Mutating a nanobody against the thiamine biosynthesis protein ThiS

The nanobody covered a patch of strands and adjoining loops on ThiS, a small sulfur-carrier protein, here from an FCB group bacterium. This surface combined exposed backbone, hydrophobic side chains and charged residues. Nothing was measured in the laboratory: all structures were computed, and each effect was judged from the predicted interface.

Target sequence: MQIVVNGAARTVAAGQTVAELVTALQLEPRHVAVELNREVLPRSAYADQVLAEGDAIELVTLVGGG

Starting nanobody: QVQLVESGGGSVQAGGSLRLSCAASGSPLSSYITAWFRQAPGKGREGVAVIVSGPHTTDAVKGRFTISQDNAKNTLYLQMNSLKPEDTAMYYCAAKEREPGSPVRLGDGSFDYWGQGTQVTVSS

Computed backbone of the complex, before any changes:
Amino acid sequence: MQIVVNGAARTVAAGQTVAELVTALQLEPRHVAVELNREVLPRSAYADQVLAEGDAIELVTLVGGG
Amino acid sequence: QVQLVESGGGSVQAGGSLRLSCAASGSPLSSYITAWFRQAPGKGREGVAVIVSGPHTTDAVKGRFTISQDNAKNTLYLQMNSLKPEDTAMYYCAAKEREPGSPVRLGDGSFDYWGQGTQVTVSS
Repeated sequence: MQIVVNGAARTVAAGQTVAELVTALQLEPRHVAVELNREVLPRSAYADQVLAEGDAIELVTLVGGG
Repeated sequence: QVQLVESGGGSVQAGGSLRLSCAASGSPLSSYITAWFRQAPGKGREGVAVIVSGPHTTDAVKGRFTISQDNAKNTLYLQMNSLKPEDTAMYYCAAKEREPGSPVRLGDGSFDYWGQGTQVTVSS
């Protein structure tokens, strides 16, 4: 299925979570913030949030990890 | 090109509040990713808060500072509550152009437009 990450299309597996996406992008959850469909997604929700077709994800690095 | 001018800094006792303003001209702020940074004496300039689609704050100020933006007034705000002496710094308004496909990083090297800063001093 297709999602949009930082404005670019990305193919992900059905049932993939936001936590798994962050790991696949080689990011540390404590160093990033996530917006799902223009709303802040709290870090405690990453493991339970399943990605859906057409979801818009914005990843924001808040500290000097890249 | 956008020009940014900060105001609202000053001296305040610990536990107090201040609201910083950043007036923008030349371009609408809604076209940019906007942020507040701060630089304490002898330290590097660090990010404090950013608006992408919604507001985000660093852990150092979470629950105490709120970033907001009034697009009709073309002004970015930082509401600073429960101020501590370690919040003493020069505070800067910053902006960068939105670039599809580019990750957003709250680092001073990632932002292109800067104000001259407004001083915040928190005494114990």

Residues are numbered sequentially along each chain, not by an antibody scheme. Initially, the binder's CDR2 loop lay around the target's Glu35, while CDR3 met the target's Asn6 and the stretch from Val60 to Leu62. Below, mutated residues always belong to the binder and their contact partners to the target. Each round began from the best design so far.

Round 1. In His56Ile + Gly101Thr, the histidine had packed against the target's Ala33, Glu35 and Val40 and hydrogen-bonded to Glu35, while the glycine had shared a backbone hydrogen bond with Asn6. The pair was predicted to underperform the starting design by far and was discarded. No reliable pose emerged. Isoleucine cannot supply histidine's side-chain hydrogen bond, although either mutation could have been responsible.

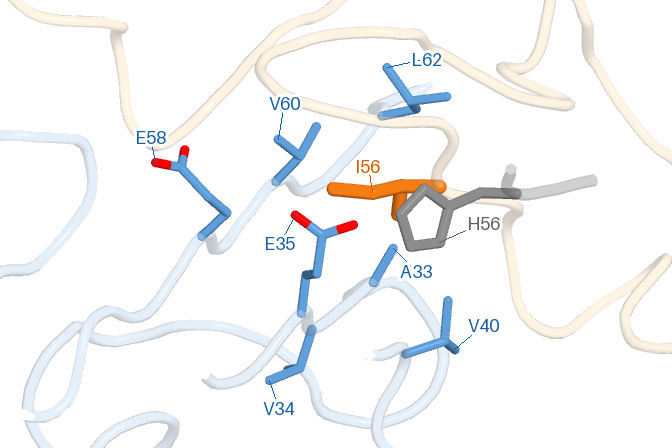
His56Ile near the target's Ala33, Glu35 and Val40, with the old side chain gray, the new one orange and target residues blue. The close-ups each come from a single predicted structure, whose polar contacts are dashed; the text goes by what most predictions agree on, which may be fewer bonds.

Round 2. Val52Arg + Gly54Arg + Thr58His replaced a valine resting on the target's Glu35 and Val60, a glycine whose backbone bonded to Glu35, and a threonine grazing Leu62. Carrying these, the binder was predicted to bind worse, and they were dropped. Its placement was uncertain, but arginine may have been too large for the valine's space.

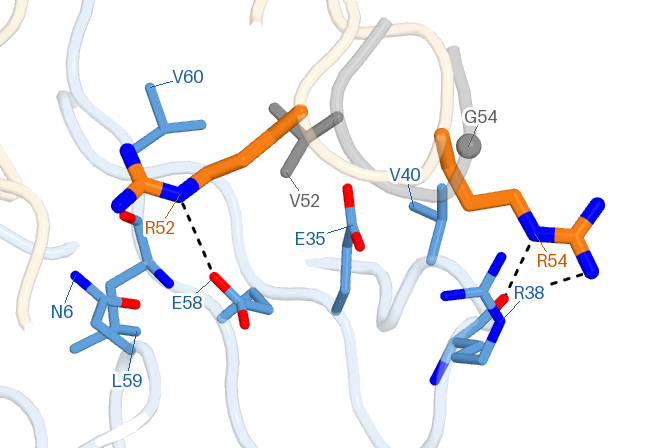
Val52Arg and Gly54Arg near the target's Glu35, Arg38 and Val60.

Round 3. In Pro100Tyr + Leu106Ile, the proline had only brushed the target's Asn6, whereas the leucine had packed against Leu62 and paired its backbone with Thr61. These mutations were predicted to disfavor binding and were rejected. No dependable complex was modelled; branching near the backbone at 106 possibly disturbed the fit.

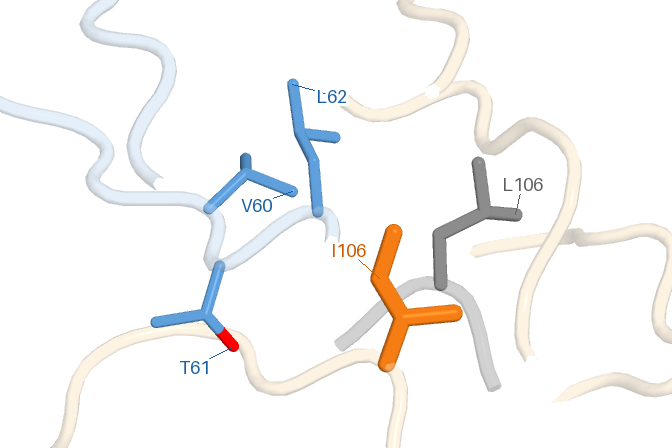
Leu106Ile beside the target's Val60, Thr61 and Leu62.

Round 4. His56Thr + Pro100Tyr + Val104Gly altered the histidine bonded to the target's Glu35, the proline near Asn6, and a valine that lay on Val60 and paired with Thr61. The set fell far below the starting design in prediction and was abandoned. The pose was unresolved. Shrinking positions 56 and 104 plausibly removed packing from both loops.

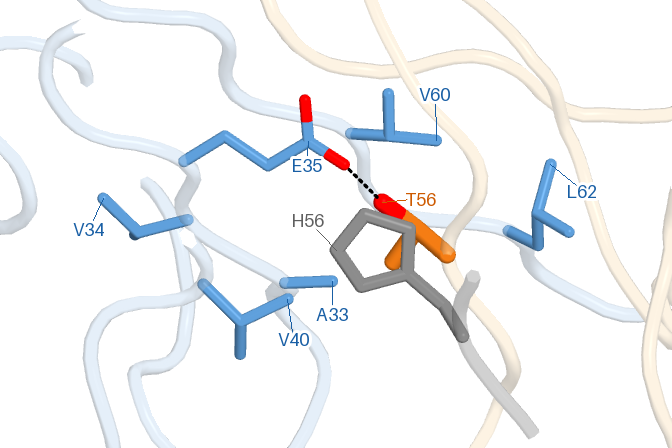
His56Thr near the target's Ala33, Glu35 and Val40.

Round 5. Gly54Arg + Val104Ile changed the glycine bonded to the target's Glu35 and the valine against Val60 and Thr61. With these, the binder was predicted to bind far better, and it became the best design so far. Arg54 kept the backbone bond, packed against Glu35, Glu39 and Val40, hydrogen-bonded to the Arg38 backbone and formed a salt bridge with Glu39. Ile104 preserved the valine's contacts, while the binder's His56 lost Val40. Covering more surface from position 54 probably helped, though the mutations were not separated.

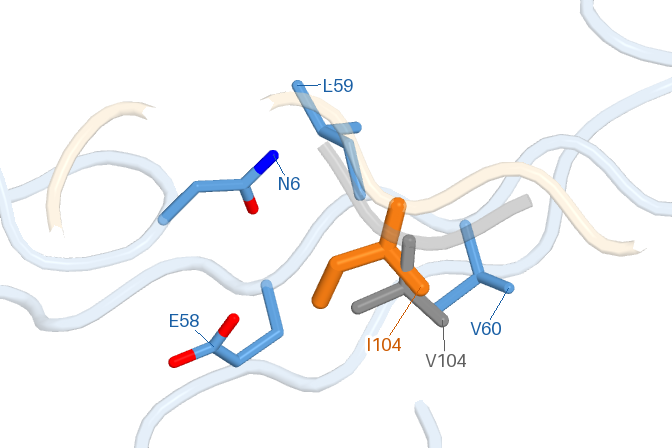
Val104Ile near the target's Asn6, Leu59 and Val60.

Round 6. His56Tyr + Ile104Met + Arg105His replaced the histidine, now against the target's Ala33, Glu35 and Leu62, the isoleucine on Val60, and an arginine on Thr61. The changes were predicted to disfavor binding strongly and were not kept. No trustworthy pose was found. Tyrosine can donate a hydrogen bond, but its longer reach may not have suited Glu35.

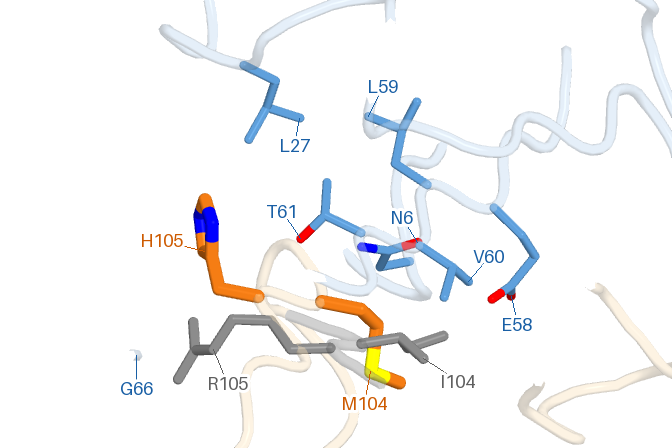
Ile104Met and Arg105His near the target's Val60 and Thr61.

Round 7. In Ser53Gly + Glu99Lys, the serine had bonded to the target's Glu35 through both backbone and side chain and touched Arg38; the glutamate had skimmed Asn6. The pair was predicted to trail the best design so far by a wide margin and was discarded. Placement was unreliable, perhaps because glycine removed a hydroxyl and loosened CDR2.

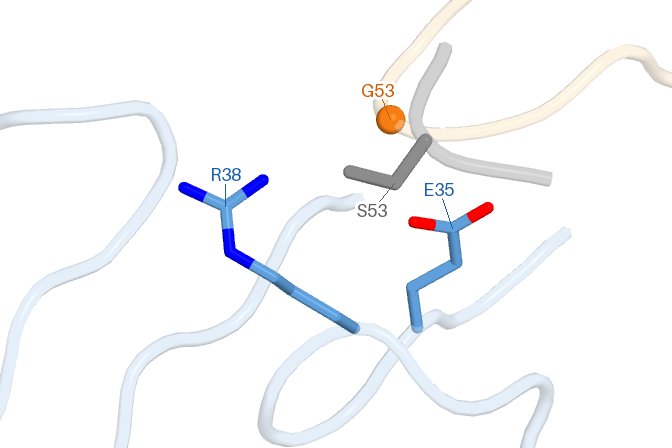
Ser53Gly beside the target's Glu35 and Arg38.

Round 8. Val52Glu + Arg105Lys + Leu106Ile altered the valine against the target's Glu35, Glu58 and Val60, the arginine on Thr61 and the leucine on Leu62. The resulting binder was expected to bind far worse and was dropped. No clear pose formed, but a carboxylate between two target glutamates would probably be repelled.

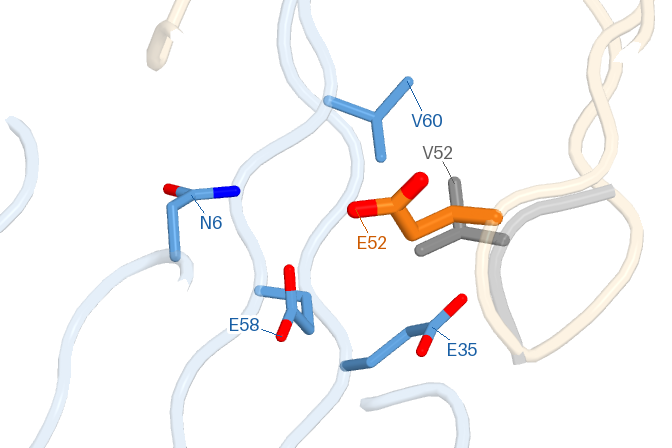
Val52Glu near the target's Glu35, Glu58 and Val60.

Round 9. Val52Met + Pro100Gln + Ser110Thr changed the same valine, the proline now resting on the target's Gly7, and a serine without stable contact. Together they were predicted to weaken binding greatly and were rejected. Met52 packed against Glu58, Leu59 and Val60 but left Glu35, Gln100 only grazed Asn6 and Gly7, and Thr110 made no lasting contact. The compact originals may have fitted more closely.

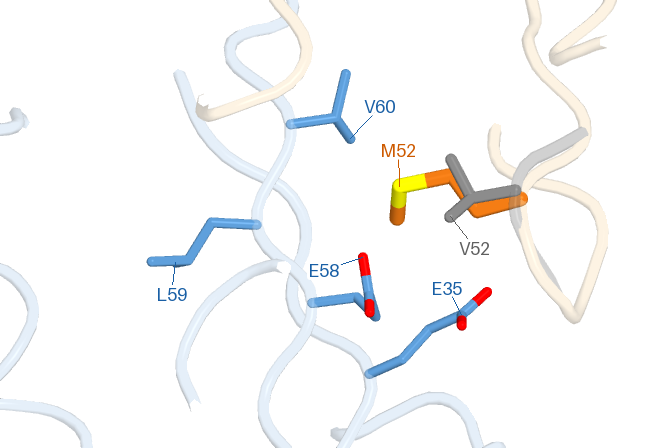
Val52Met near the target's Glu35, Glu58, Leu59 and Val60.

Round 10. Ser53Thr + Ser102Asn replaced the serine against the target's Glu35 and Arg38 and another lightly touching Asn6. The pair was predicted to underperform the best design so far and was set aside. Both new residues reproduced the old contacts, which therefore did not explain the decline.

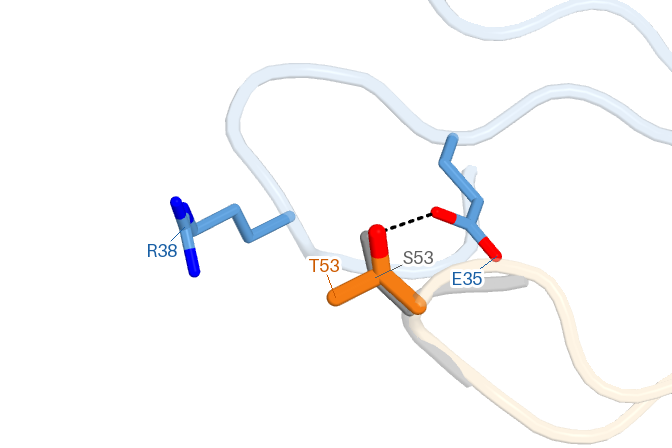
Ser53Thr beside the target's Glu35 and Arg38.

Round 11. His56Phe + Thr58Ile + Ile104Tyr altered the histidine bonded to the target's Glu35, a threonine without steady contact, and the isoleucine on Val60. Carrying them, the binder was predicted to bind far worse and was discarded. The pose was indeterminate. Phenylalanine lacks histidine's polar nitrogens, and tyrosine may have crowded Val60.

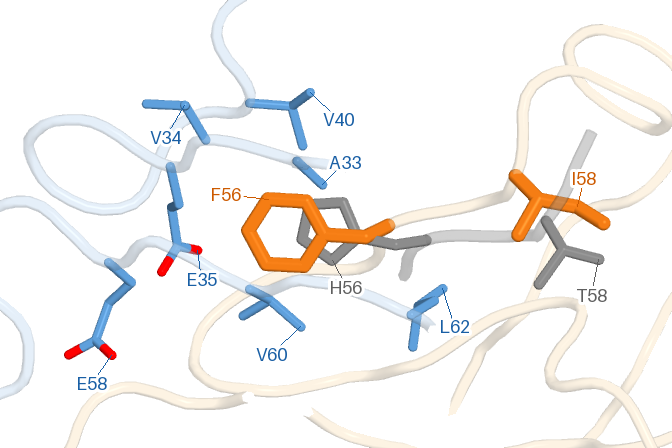
His56Phe and Thr58Ile near the target's Ala33, Glu35 and Leu62.

Round 12. Pro100Gln + Pro103Asn + Leu106Tyr replaced prolines on the target's Gly7 and near Asn6, and the leucine along Thr61 and Leu62. These CDR3 changes were predicted to disfavor binding heavily and were dropped. The binder could not be placed reliably; losing the prolines may have made the loop too flexible.

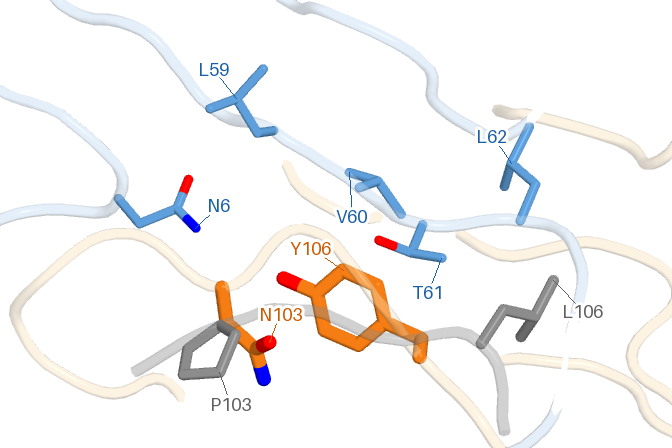
Leu106Tyr and Pro103Asn, laid onto the earlier design's pose, near the target's Asn6, Thr61 and Leu62.

Round 13. Arg54Leu + Arg105Ile exchanged the arginine salt-bridged to the target's Glu39 and the arginine on Thr61. The pair was predicted to outperform the best design so far and replaced it. Leu54 gave up the salt bridge and the bond to Arg38 but retained the Glu35 backbone bond and the packing; Ile105 stayed on Thr61. The binder's His56 gained Val60 and its Ile104 gained Asn6, while its Ser53 lost Arg38. This suggested that packing mattered more than charge at 54.

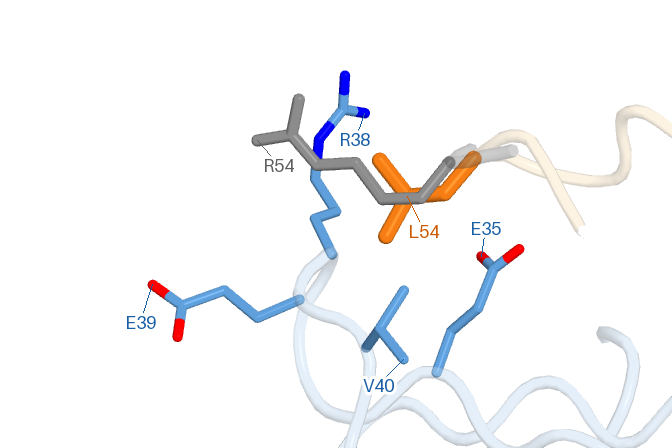
Arg54Leu near the target's Glu35, Arg38, Glu39 and Val40.

Round 14. Ser53Arg + Glu99Pro + Ser102Asp changed the serine bonded to the target's Glu35, the glutamate near Asn6, and a serine whose backbone now bonded to Asn6. This binder was predicted to bind far worse and was rejected. No credible pose emerged, leaving the cause open, although proline may have distorted CDR3.

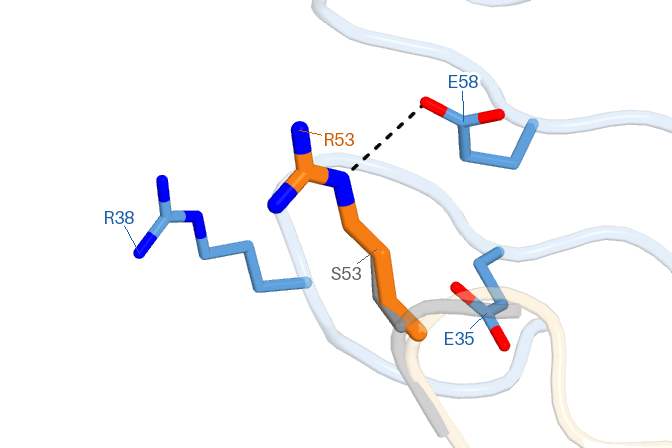
Ser53Arg near the target's Glu35, Arg38 and Glu58.

Round 15. Ser53Arg + Pro100Arg replaced the serine at the target's Glu35 and the proline now skimming Asn6, Gly7 and Ala8. The mutations were predicted to disfavor binding strongly and were not retained. Arg53 kept the backbone bond and formed a salt bridge with Glu58, but approached the like-charged Arg38. Arg100 packed against Gly7 and bonded to its backbone, yet the binder's Ile104 lost Asn6 and its Ile105 lost Thr61, suggesting that CDR3 had shifted.

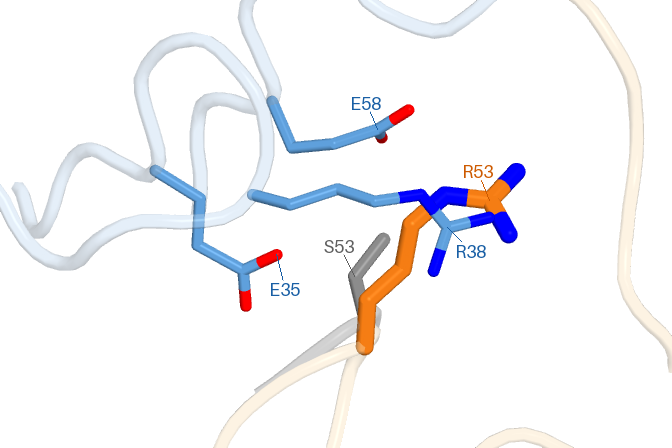
Ser53Arg with the target's Glu35, Arg38 and Glu58.

Round 16. Ser53Arg + Asp108Glu + Asp112Ala altered the serine at the target's Glu35 and two aspartates lacking stable contacts. The set was predicted to surpass the best design so far and was carried forward. Arg53 retained the backbone bond and both packed and paired with Glu58, still close to Arg38; Glu108 and Ala112 made no steady contact. The salt bridge plausibly helped, though indirect effects could not be excluded, and the preceding two losses probably arose from the accompanying CDR3 mutations.

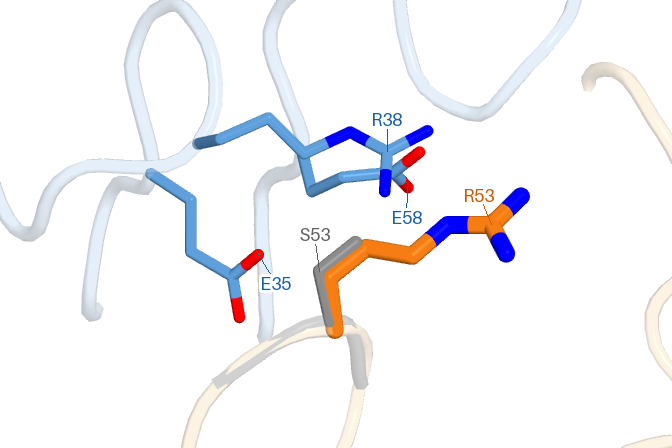
Ser53Arg among the target's Glu35, Arg38 and Glu58.

Round 17. Arg53Ser + Leu54Ile replaced the arginine paired with the target's Glu58 and the leucine against Glu35, Arg38, Glu39 and Val40. With these, the binder was predicted to bind worse and was discarded. Ile54 matched the leucine's contacts. Ser53 regained its side-chain bond to Glu35 and touched Arg38, but the salt bridge disappeared, as did the packing of the binder's His56 on Val60. Either loss may have contributed.

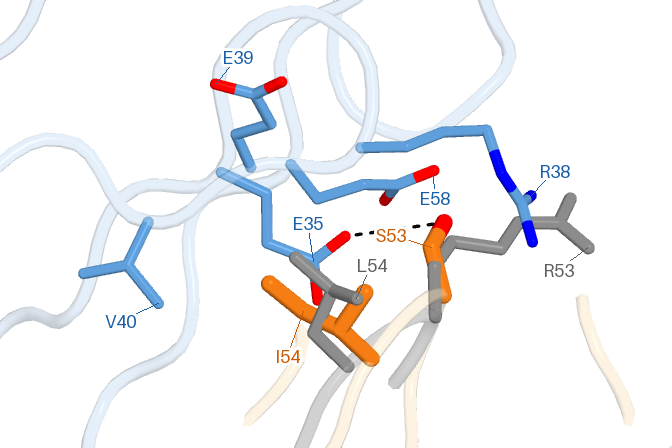
Leu54Ile and Arg53Ser near the target's Glu35, Arg38, Val40 and Glu58.

Round 18. In Val50Asp + Pro103Asn, the valine had lightly touched the target's Val60 and Leu62, and the proline Asn6. The changes were predicted to disfavor binding severely and were dropped. The pose was uncertain, but placing a charge beside hydrophobic residues was probably costly.

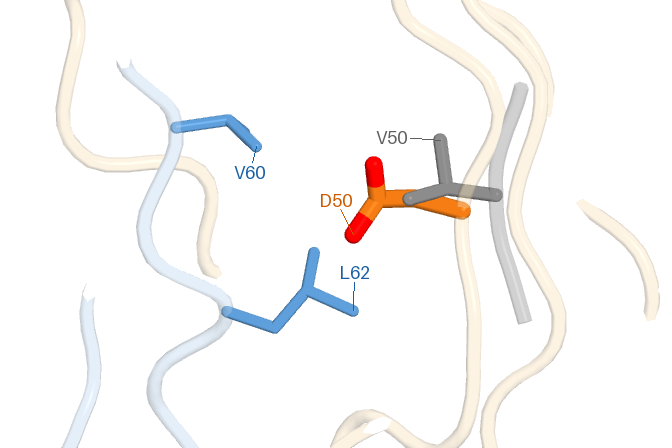
Val50Asp near the target's Val60 and Leu62.

Round 19. Arg53Thr + Ile104Leu changed the arginine at the target's Glu58 and the isoleucine against Asn6, Val60 and Thr61. The pair was predicted to underperform the best design so far and was rejected. Thr53 bonded to Glu35 but lost Glu58. Leu104 kept Val60 and Thr61 but left Asn6, as did the backbone of the binder's Ser102. Both loops thus appeared less well anchored.

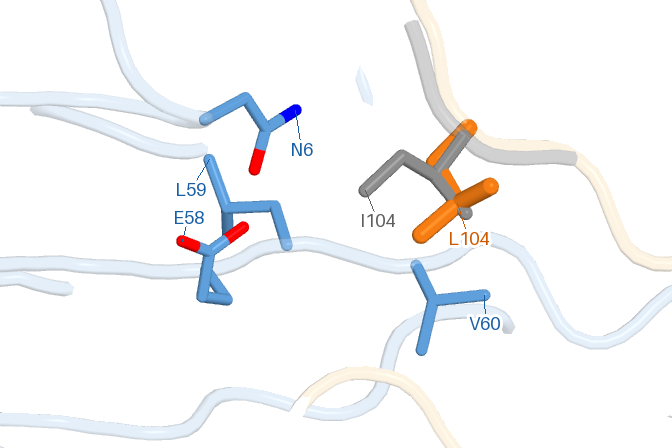
Ile104Leu near the target's Asn6 and Val60.

The best design overall came from round 16 and carried Ser53Arg + Gly54Leu + Val104Ile + Arg105Ile + Asp108Glu + Asp112Ala. It had a confidently modelled interface and was predicted to bind far better than the starting nanobody.

Final sequence: QVQLVESGGGSVQAGGSLRLSCAASGSPLSSYITAWFRQAPGKGREGVAVIVRLPHTTDAVKGRFTISQDNAKNTLYLQMNSLKPEDTAMYYCAAKEREPGSPIILGEGSFAYWGQGTQVTVSS

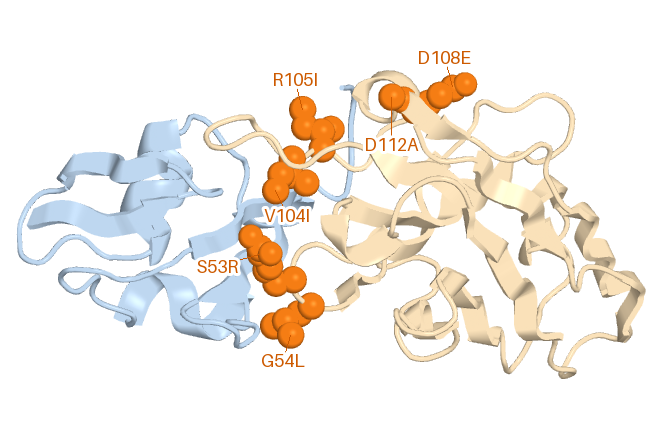
The final complex, with the target pale blue, the binder pale orange and side chains that differ from the start as orange spheres.

Because mutations always came in groups, preferences at single positions remained inferences. In CDR2, the predictions favored surrounding the target's Glu35 with backbone hydrogen bonds from positions 53 and 54 and a histidine at 56 that both bonded and packed. They also favored a compact valine at 52, an arginine at 53 reaching the target's Glu58, and a leucine at 54 covering the target's Arg38 to Val40.

In CDR3, the predictions favored backbone bonds from Gly101 and Ser102 to the target's Asn6, and from positions 104 and 106 to its Thr61. Aliphatic side chains suited this stretch, with the binder's Ile104, Ile105 and Leu106 lying on the target's Val60, Thr61 and Leu62. The changes to avoid, each seen only in designs predicted to bind worse, were acidic residues at 50 or 52, larger residues at 52, aromatic residues at 104 or 106, and replacement of the binder's His56, Pro100 or Pro103.